# Mutating a minibinder against a Thermonema transcriptional regulator

The target, an XRE-family helix-turn-helix regulator from Thermonema, or possibly one domain of it: MLYLGKNIRFLRKRKGWTQEDLANRIGKKKSIIGNYEKGVTEPNLAILMRLGELFGVYWAHLVDCDLSGEPHASFLSDEIQRQIGEYRRQIERLEQENRRLEEKLRRLE

The starting 71-residue binder: SPDDPPPGSPAGIRQRIARNPDRIRIYSEAVDRVLDALREAIERGLSVEEFIELLHRIARETLAAAEEATR

Modelled complex:
């Protein structure tokens, strides 16, 4: 995960938290936070979502965006939004198609 | 199929209208499946890579189901 360790450290320090302060807030040991920040151990999705909640950021941005610098495209956010968005667009298209087809049928009858 | 009514006829139009609710349901369920995959990832402690694999499987199965519903 390209930016994860850097972002955790950045956001933690921005909150004024020690590694131990962050660890206590997510129910982990201080050493685990250190490992996340160094990229030695990657948090699972549940921990990522908890960190996003604590820092007030969308959890996928922790992975895909350098939050200390200029914005970058978020791979995980884009993937989730693309997939759900595609399904919702198909639903809307099919609903519109049925309205159009019902009007056409009414005219032929 | 040679048995299908012409697509522009009233019968062809009725057939197409009748198929679309199943296709809408397939996509609606796919949204729910993505949200369920998020819940599963939390409950089981899945990695990011495992979660992406779930998303890709949902996408493949949704496309296949939507194609089947068109027949």
């Amino acid at each position: 995960m390209l930016y994860l360790g850097k972002n955790i450290r950045f956001l933690r320090k921005r909150k004024g938290w020690t590694q131990e302060d962050l660890a206590n807030r997510i129910g982990k040991k201080k050493s685990i936070i250190g490992n996340y920040e160094k990229g030695v151990t990657e948090p699972n999705l549940a921990i990522l979502m908890r960190l996003g909640e604590l820092f007030g950021v969308y959890w996928a941005h922790l992975v895909d965006c350098d939050l200390s610098g200029e914005p970058h495209a978020s791979f995980l956010s884009d993937e989730i939004q693309r997939q759900i968005g595609e399904y919702r667009r198909q639903i809307e298209r099919l609903e519109q198609e049925n309205r159009r087809l019902e009007e056409k049928l009414r005219r032929l009858e | 199929s040679p048995d299908d009514p012409p697509p522009g006829s009233p019968a062809g139009i009725r057939q197409r209208i009748a198929r679309n609710p199943d296709r809408i349901r397939i996509y609606s369920e796919a949204v729910d499946r993505v949200l369920d995959a998020l819940r599963e990832a939390i409950e089981r402690g899945l990695s990011v890579e495992e979660f992406i694999e779930l998303l890709h499987r949902i996408a493949r199965e949704t496309l296949a189901a939507a194609e089947e519903a068109t027949r």

The binder's first helix lies along the target's long C-terminal helix, against Ile84, Tyr87, Ile91, Leu94, Leu101 and Leu105. Its loop and second helix reach target Leu45, Leu76 and Ile80. Every structure and outcome here is computed, not measured.

Each step mutates the incumbent, the best binder so far, and is compared with it.

## Step 1: Arg14 to Lys, Arg16 to Glu, Ile24 to Ala, Ala30 to Val

Do these mutations help or harm binding?

Prediction: They harm it greatly.

No reliable pose emerges. Binder Arg14 and Arg16 originally pair with target Glu109 and Glu97. Reversing the charge at 16 could turn attraction into repulsion, but no mutation is tested alone.

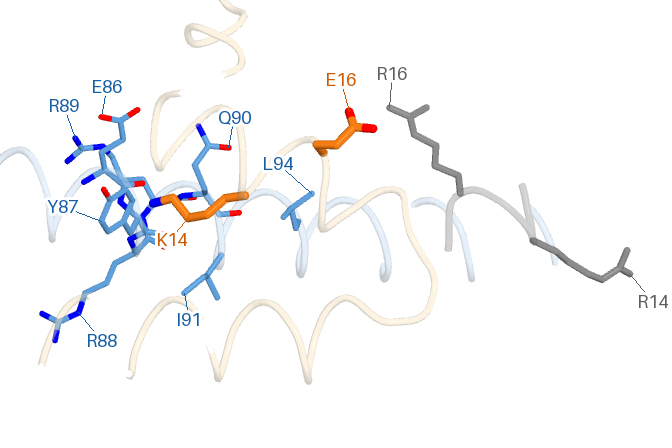
Arg14 to Lys and Arg16 to Glu on the earlier pose, with target Tyr87 and Leu94; old side chains are gray, new ones orange and target residues blue. Each close-up shows one of several predicted models, with close polar atoms joined by dashes; some don't hold up in repeat predictions, and the text doesn't count them.

## Step 2: Ile17 to Asp, Ile24 to Leu, Ser28 to Ile, Leu38 to Lys

What's the effect on binding?

Prediction: Strongly negative.

The placement is again uncertain. Binder Ile17 normally rests against target Asn98, Leu101 and Glu102, where aspartate would plausibly suit neither the leucine nor the acid.

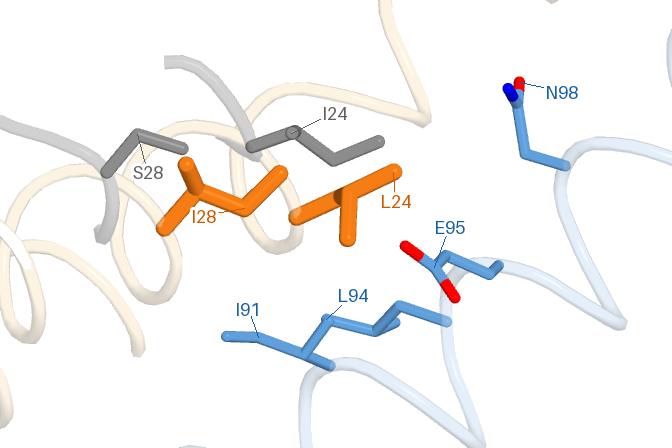
Ile24 to Leu and Ser28 to Ile, with target Ile91 and Leu94.

## Step 3: Leu46 to Phe

Does this make the binder stickier?

Prediction: No, far less sticky.

Leu46, in the binder's loop, makes a backbone hydrogen bond with target Leu45. The bulkier ring may disturb the loop, but without a dependable pose the cause stays unclear.

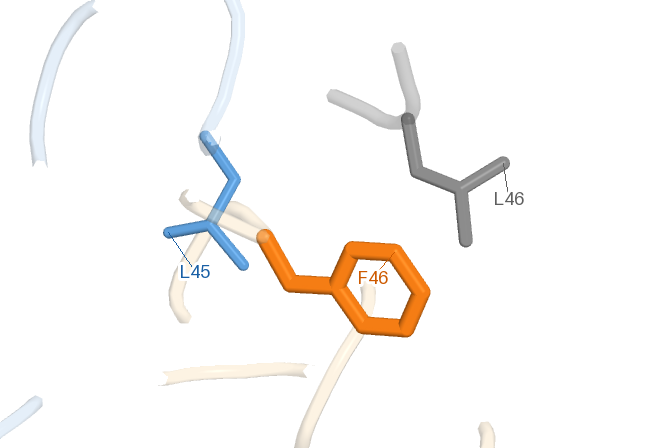
Leu46 to Phe on the earlier pose, with target Leu45.

## Step 4: Asn20 to Ile

Is this a help or a harm?

Prediction: It helps.

In the binder's first helix, Asn20 touches target Leu94 and hydrogen-bonds to Asn98. Isoleucine gives up that bond and lies against Glu97 and Asn98, while binder Ile17 loses hold of Asn98. These contacts don't readily explain the gain. This becomes the incumbent.

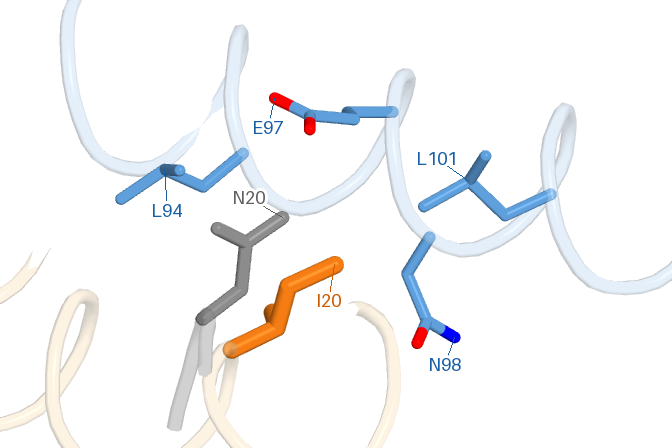
Asn20 to Ile, with target Glu97 and Asn98.

## Step 5: Leu38 to Glu, Ser47 to Phe, His56 to Asn

How is binding affected?

Prediction: Neutral.

Binder position 38 goes from grazing target Leu45 and Trp59 to grazing Ile80. Positions 47 and 56 find no lasting partner before or after. The incumbent stays.

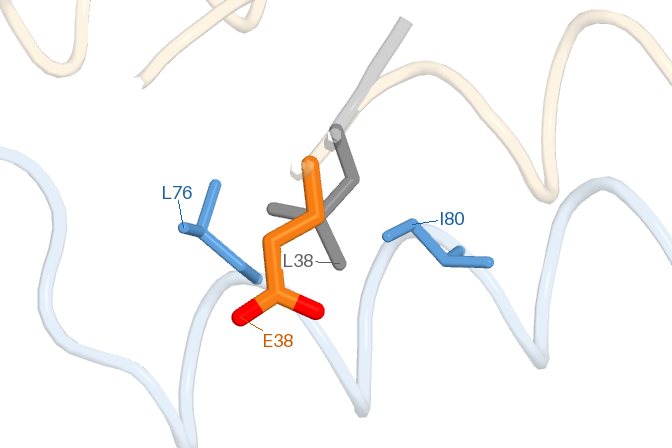
Leu38 to Glu, with target Leu76 and Ile80.

## Step 6: Ile20 to Asn, Arg23 to Thr, His56 to Asn

Is this binder stickier?

Prediction: No, much less so.

Binder Asn20 regains its hydrogen bond to target Asn98, but Thr23, though still against Leu94, lacks arginine's salt bridge to Glu97. Binder Val34 and Leu55 also lose contacts with target Ile84 and Gln83, respectively. The blame may be shared.

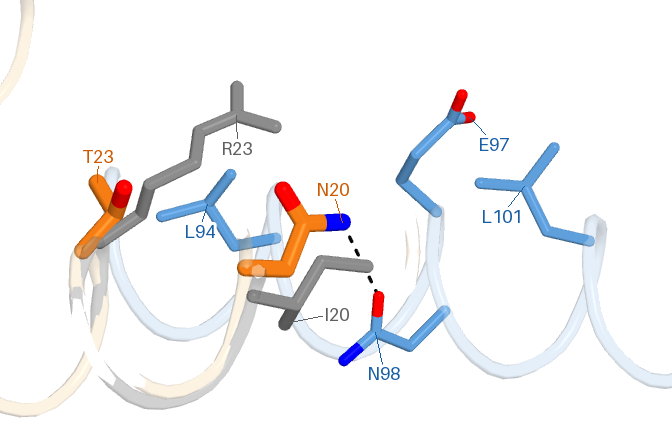
Ile20 to Asn and Arg23 to Thr, with target Leu94, Glu97 and Asn98.

## Step 7: Pro21 to Ser, Ser47 to Phe, Glu67 to Arg

Do these help or hurt?

Prediction: They help.

Binder Pro21 has no regular partner, whereas serine's hydroxyl can hydrogen-bond, and Ser21 bonds to target Asn98. Binder Ile17 recovers Asn98 too. Phe47 and Arg67 make no persistent contact, so serine is a plausible but unproven contributor. All three carry forward.

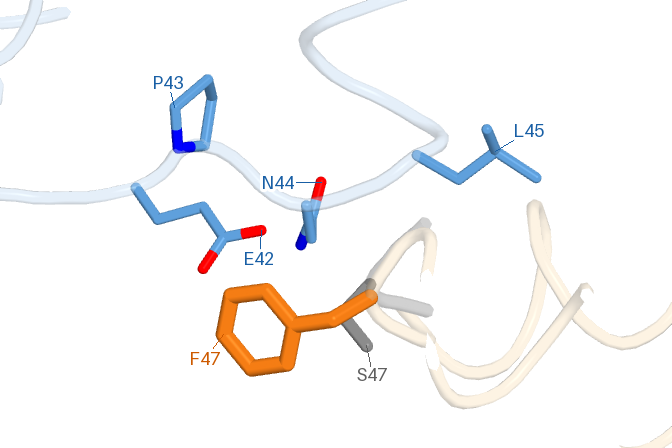
Ser47 to Phe, with target Glu42, Pro43, Asn44 and Leu45.

## Step 8: Arg16 to Tyr, Val34 to Thr, Ile42 to Met

What's the net effect?

Prediction: Neutral.

Binder Tyr16 keeps target Leu101 but forfeits the Glu97 salt bridge, which appears dispensable here. Thr34, similar in shape to valine, retains target Ile84 and trades Gln83 for Ile80. Met42 merely brushes Leu76. None is kept.

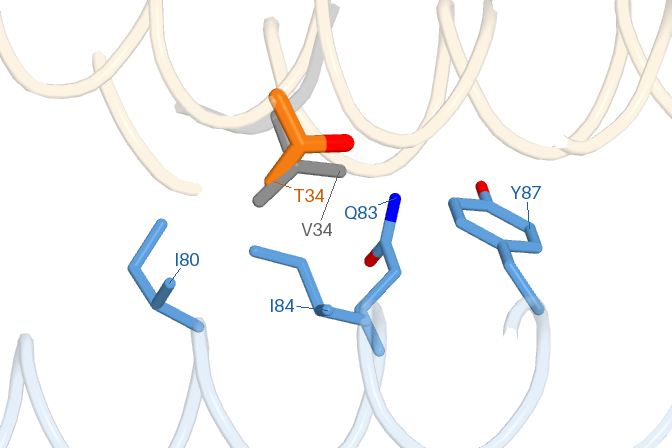
Val34 to Thr, with target Ile80, Gln83 and Ile84.

## Step 9: Ile13 to Gln, Arg14 to Asn, Ala30 to Met, Val48 to Leu

Do these add stickiness?

Prediction: No, they remove a lot.

No trustworthy pose results. Binder Ile13 ordinarily nestles among target Leu101, Lys104 and Leu105, a greasy patch that polar glutamine may fit poorly. Asn14 also removes the charge facing target Glu109.

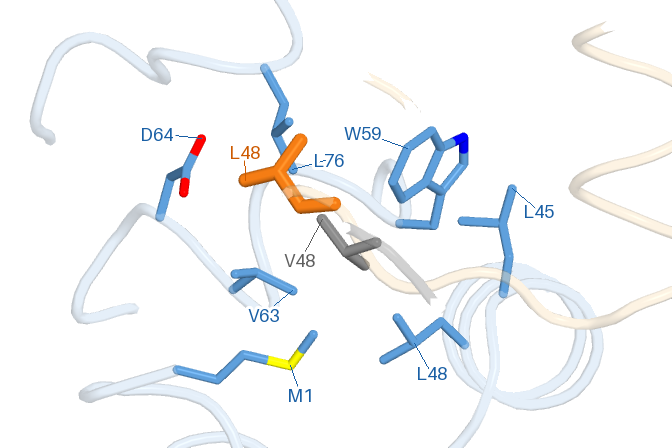
Val48 to Leu on the earlier pose, with target Leu45, Trp59 and Leu76.

## Step 10: Arg23 to Trp, Leu35 to Pro, Ala41 to Ile

Is binding helped or harmed?

Prediction: Harmed, badly.

The binder shifts. Its Trp23 only skims target Leu94, which arginine leans on, and Pro35 loses leucine's contact with Ile84. Ile41 finds no partner. Proline lacks a backbone hydrogen-bond donor and may distort the first helix.

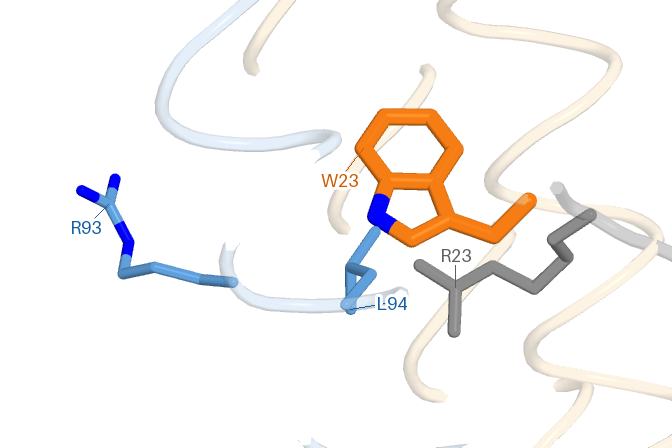
Arg23 to Trp, with target Arg93 and Leu94.

## Step 11: Tyr27 to Glu, Ala30 to Arg, Leu46 to Glu, Phe51 to Val

Which way does binding go?

Prediction: Sharply negative.

Binder Tyr27 spans target Tyr87, Gln90, Ile91 and Leu94; glutamate retains only Ile91. Arg30 loses Tyr87, Val51 loses Ile80, Glu46 stays unengaged, and the pose moves. Charges probably substitute poorly on this largely nonpolar surface.

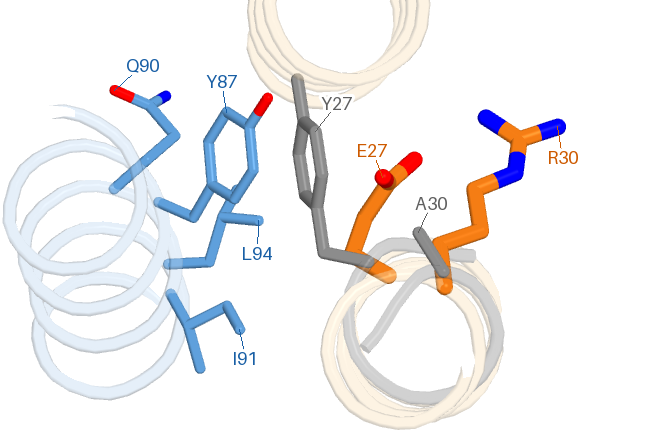
Tyr27 to Glu and Ala30 to Arg, with target Tyr87, Gln90, Ile91 and Leu94.

## Step 12: Arg14 to Asn, Ser28 to Lys, Val34 to Leu, Gly45 to His

Does the binder get stickier?

Prediction: No, about equally sticky.

Binder Asn14 loses the salt bridge to target Glu109, while Lys28 gains one to Glu95. The larger Leu34 adds target Ile80 and Tyr87, and His45 hydrogen-bonds to Glu70. Gains and losses may cancel, and the incumbent stands.

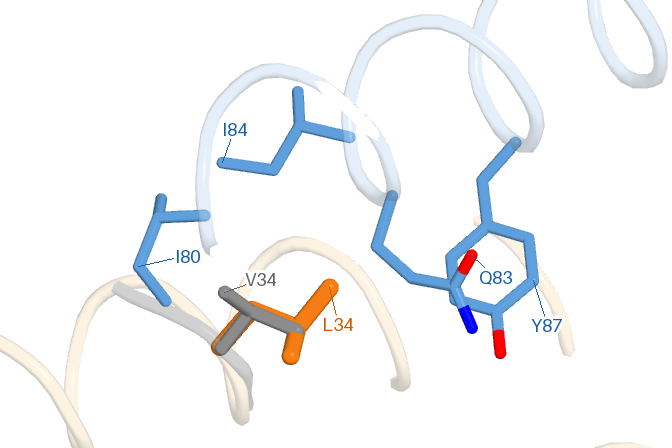
Val34 to Leu, with target Ile80, Gln83, Ile84 and Tyr87.

## Step 13: Ile13 to Lys, Val31 to His, Leu35 to Tyr, Ile42 to Tyr

Does this set help or harm?

Prediction: It harms, by a wide margin.

The binder repositions. Its Lys13 trades target Leu101 for Leu108 and brings a positive charge beside Lys104. His31 adds target Ile84, Tyr35 adds Tyr58, and Tyr42 remains unengaged. Those additions may not compensate for polar groups meeting nonpolar surface.

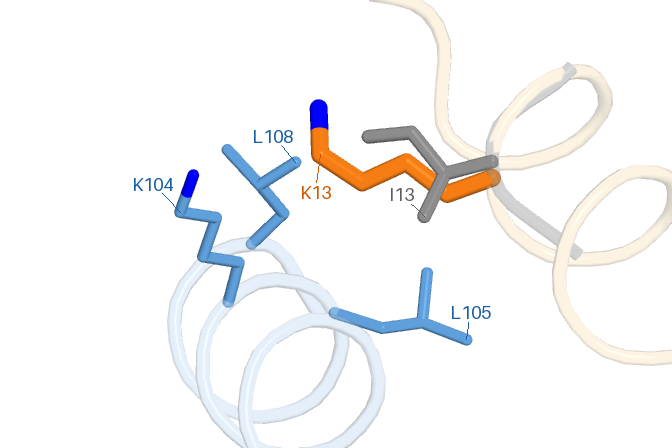
Ile13 to Lys, with target Lys104, Leu105 and Leu108.

## Step 14: Leu38 to Phe, Leu55 to Phe, Ala59 to Val

What's the effect, briefly?

Prediction: Neutral.

Both new binder rings reach target Ile80, and Val59 settles against Gln83, which alanine only grazes. But the pose shifts, parting binder Ile17 from target Asn98 and Val34 from Gln83. Extra bulk seems merely to redistribute contact, and is not retained.

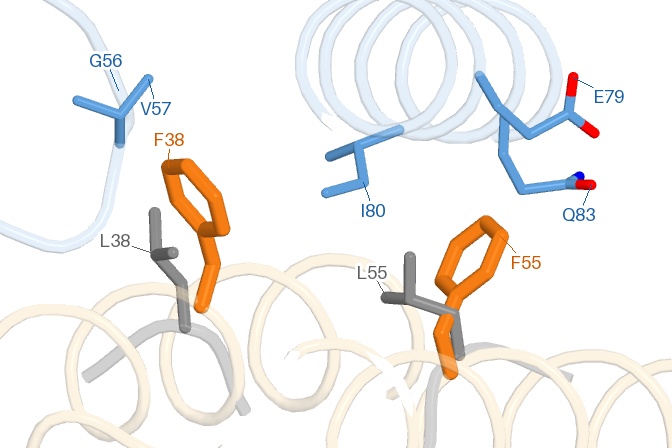
Leu38 to Phe and Leu55 to Phe, with target Gly56, Ile80 and Gln83.

## Step 15: Leu38 to Glu, Ala41 to Leu, Phe51 to Asn, His56 to Asn

Do these make it stickier?

Prediction: Yes, stickier.

The binder shifts, and previously idle positions engage a target loop. Binder Glu38 hydrogen-bonds to target Ser74 and the Phe75 backbone, while Asn56 bonds to Ser77 and the backbone of Phe75 and Ser77. Both polar side chains suit a loop's exposed peptide groups. Binder Leu41 rests on target Phe75, and Asn51 gives up Ile80.

Glu38 and Asn56 make no such bonds in step 5, so the benefit probably depends on their company. All four carry forward.

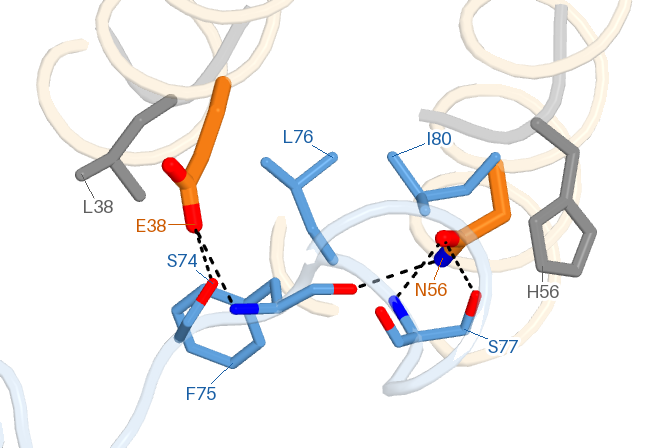
His56 to Asn and Leu38 to Glu, with target Ser74, Phe75, Leu76 and Ser77.

## Step 16: Ile20 to Asn

Does this help or harm?

Prediction: Neither, really.

Binder Asn20 keeps target Leu94 and trades contact with Glu97 for a hydrogen bond to Asn98. Isoleucine's advantage in step 4 apparently depends on context, and this reversal alone is unlikely to explain step 6. Ile20 stays.

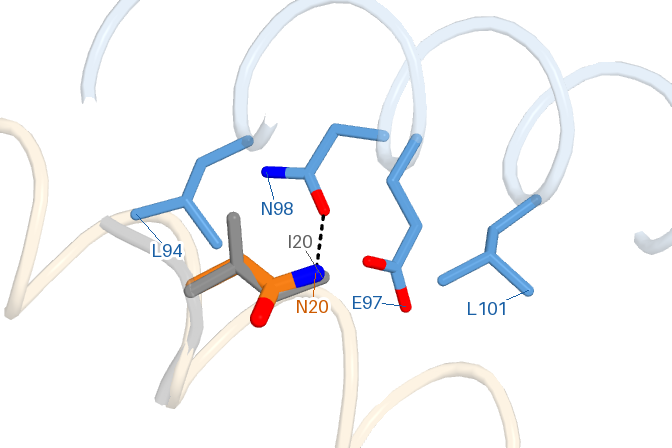
Ile20 to Asn, with target Leu94, Glu97 and Asn98.

## What this target wants

The best design, combining steps 4, 7 and 15, is predicted to bind far better than the start: SPDDPPPGSPAGIRQRIARISDRIRIYSEAVDRVLDAERELIERGLFVEENIELLNRIARETLAAAREATR

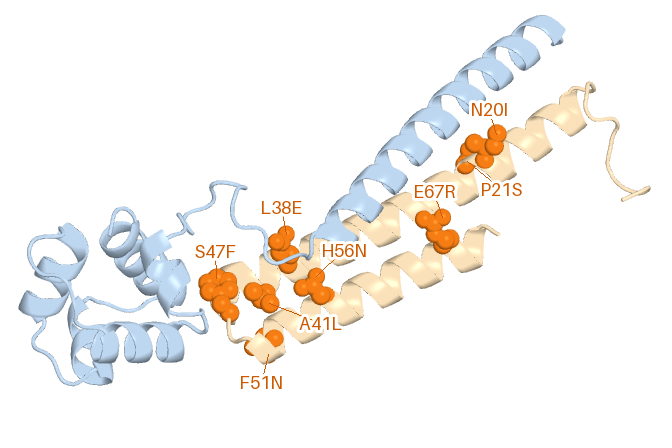
The final complex, target pale blue and binder pale orange, with side chains changed from the start as orange spheres.

Along the target's long helix, the predictions favor nonpolar binder residues at 13, 17, 24 and 31, with Tyr27 covering target Tyr87 through Leu94. Binder Ser21 bonds to target Asn98, and position 20 accepts isoleucine or asparagine. Binder Arg14, Arg16 and Arg67 pair with target Glu109, Glu97 and Glu86, though the first two appear replaceable.

At the target's loop, they favor hydrogen-bonding side chains at binder 38 and 56, with binder Leu41, Ile42, Phe47, Ile52 and Leu55 gathered around target Phe75.

They disfavor Phe46 in the starting loop. On the weaker evidence of grouped mutations, they also argue against polar or charged residues at binder 13, 17 and 27, and proline at 35.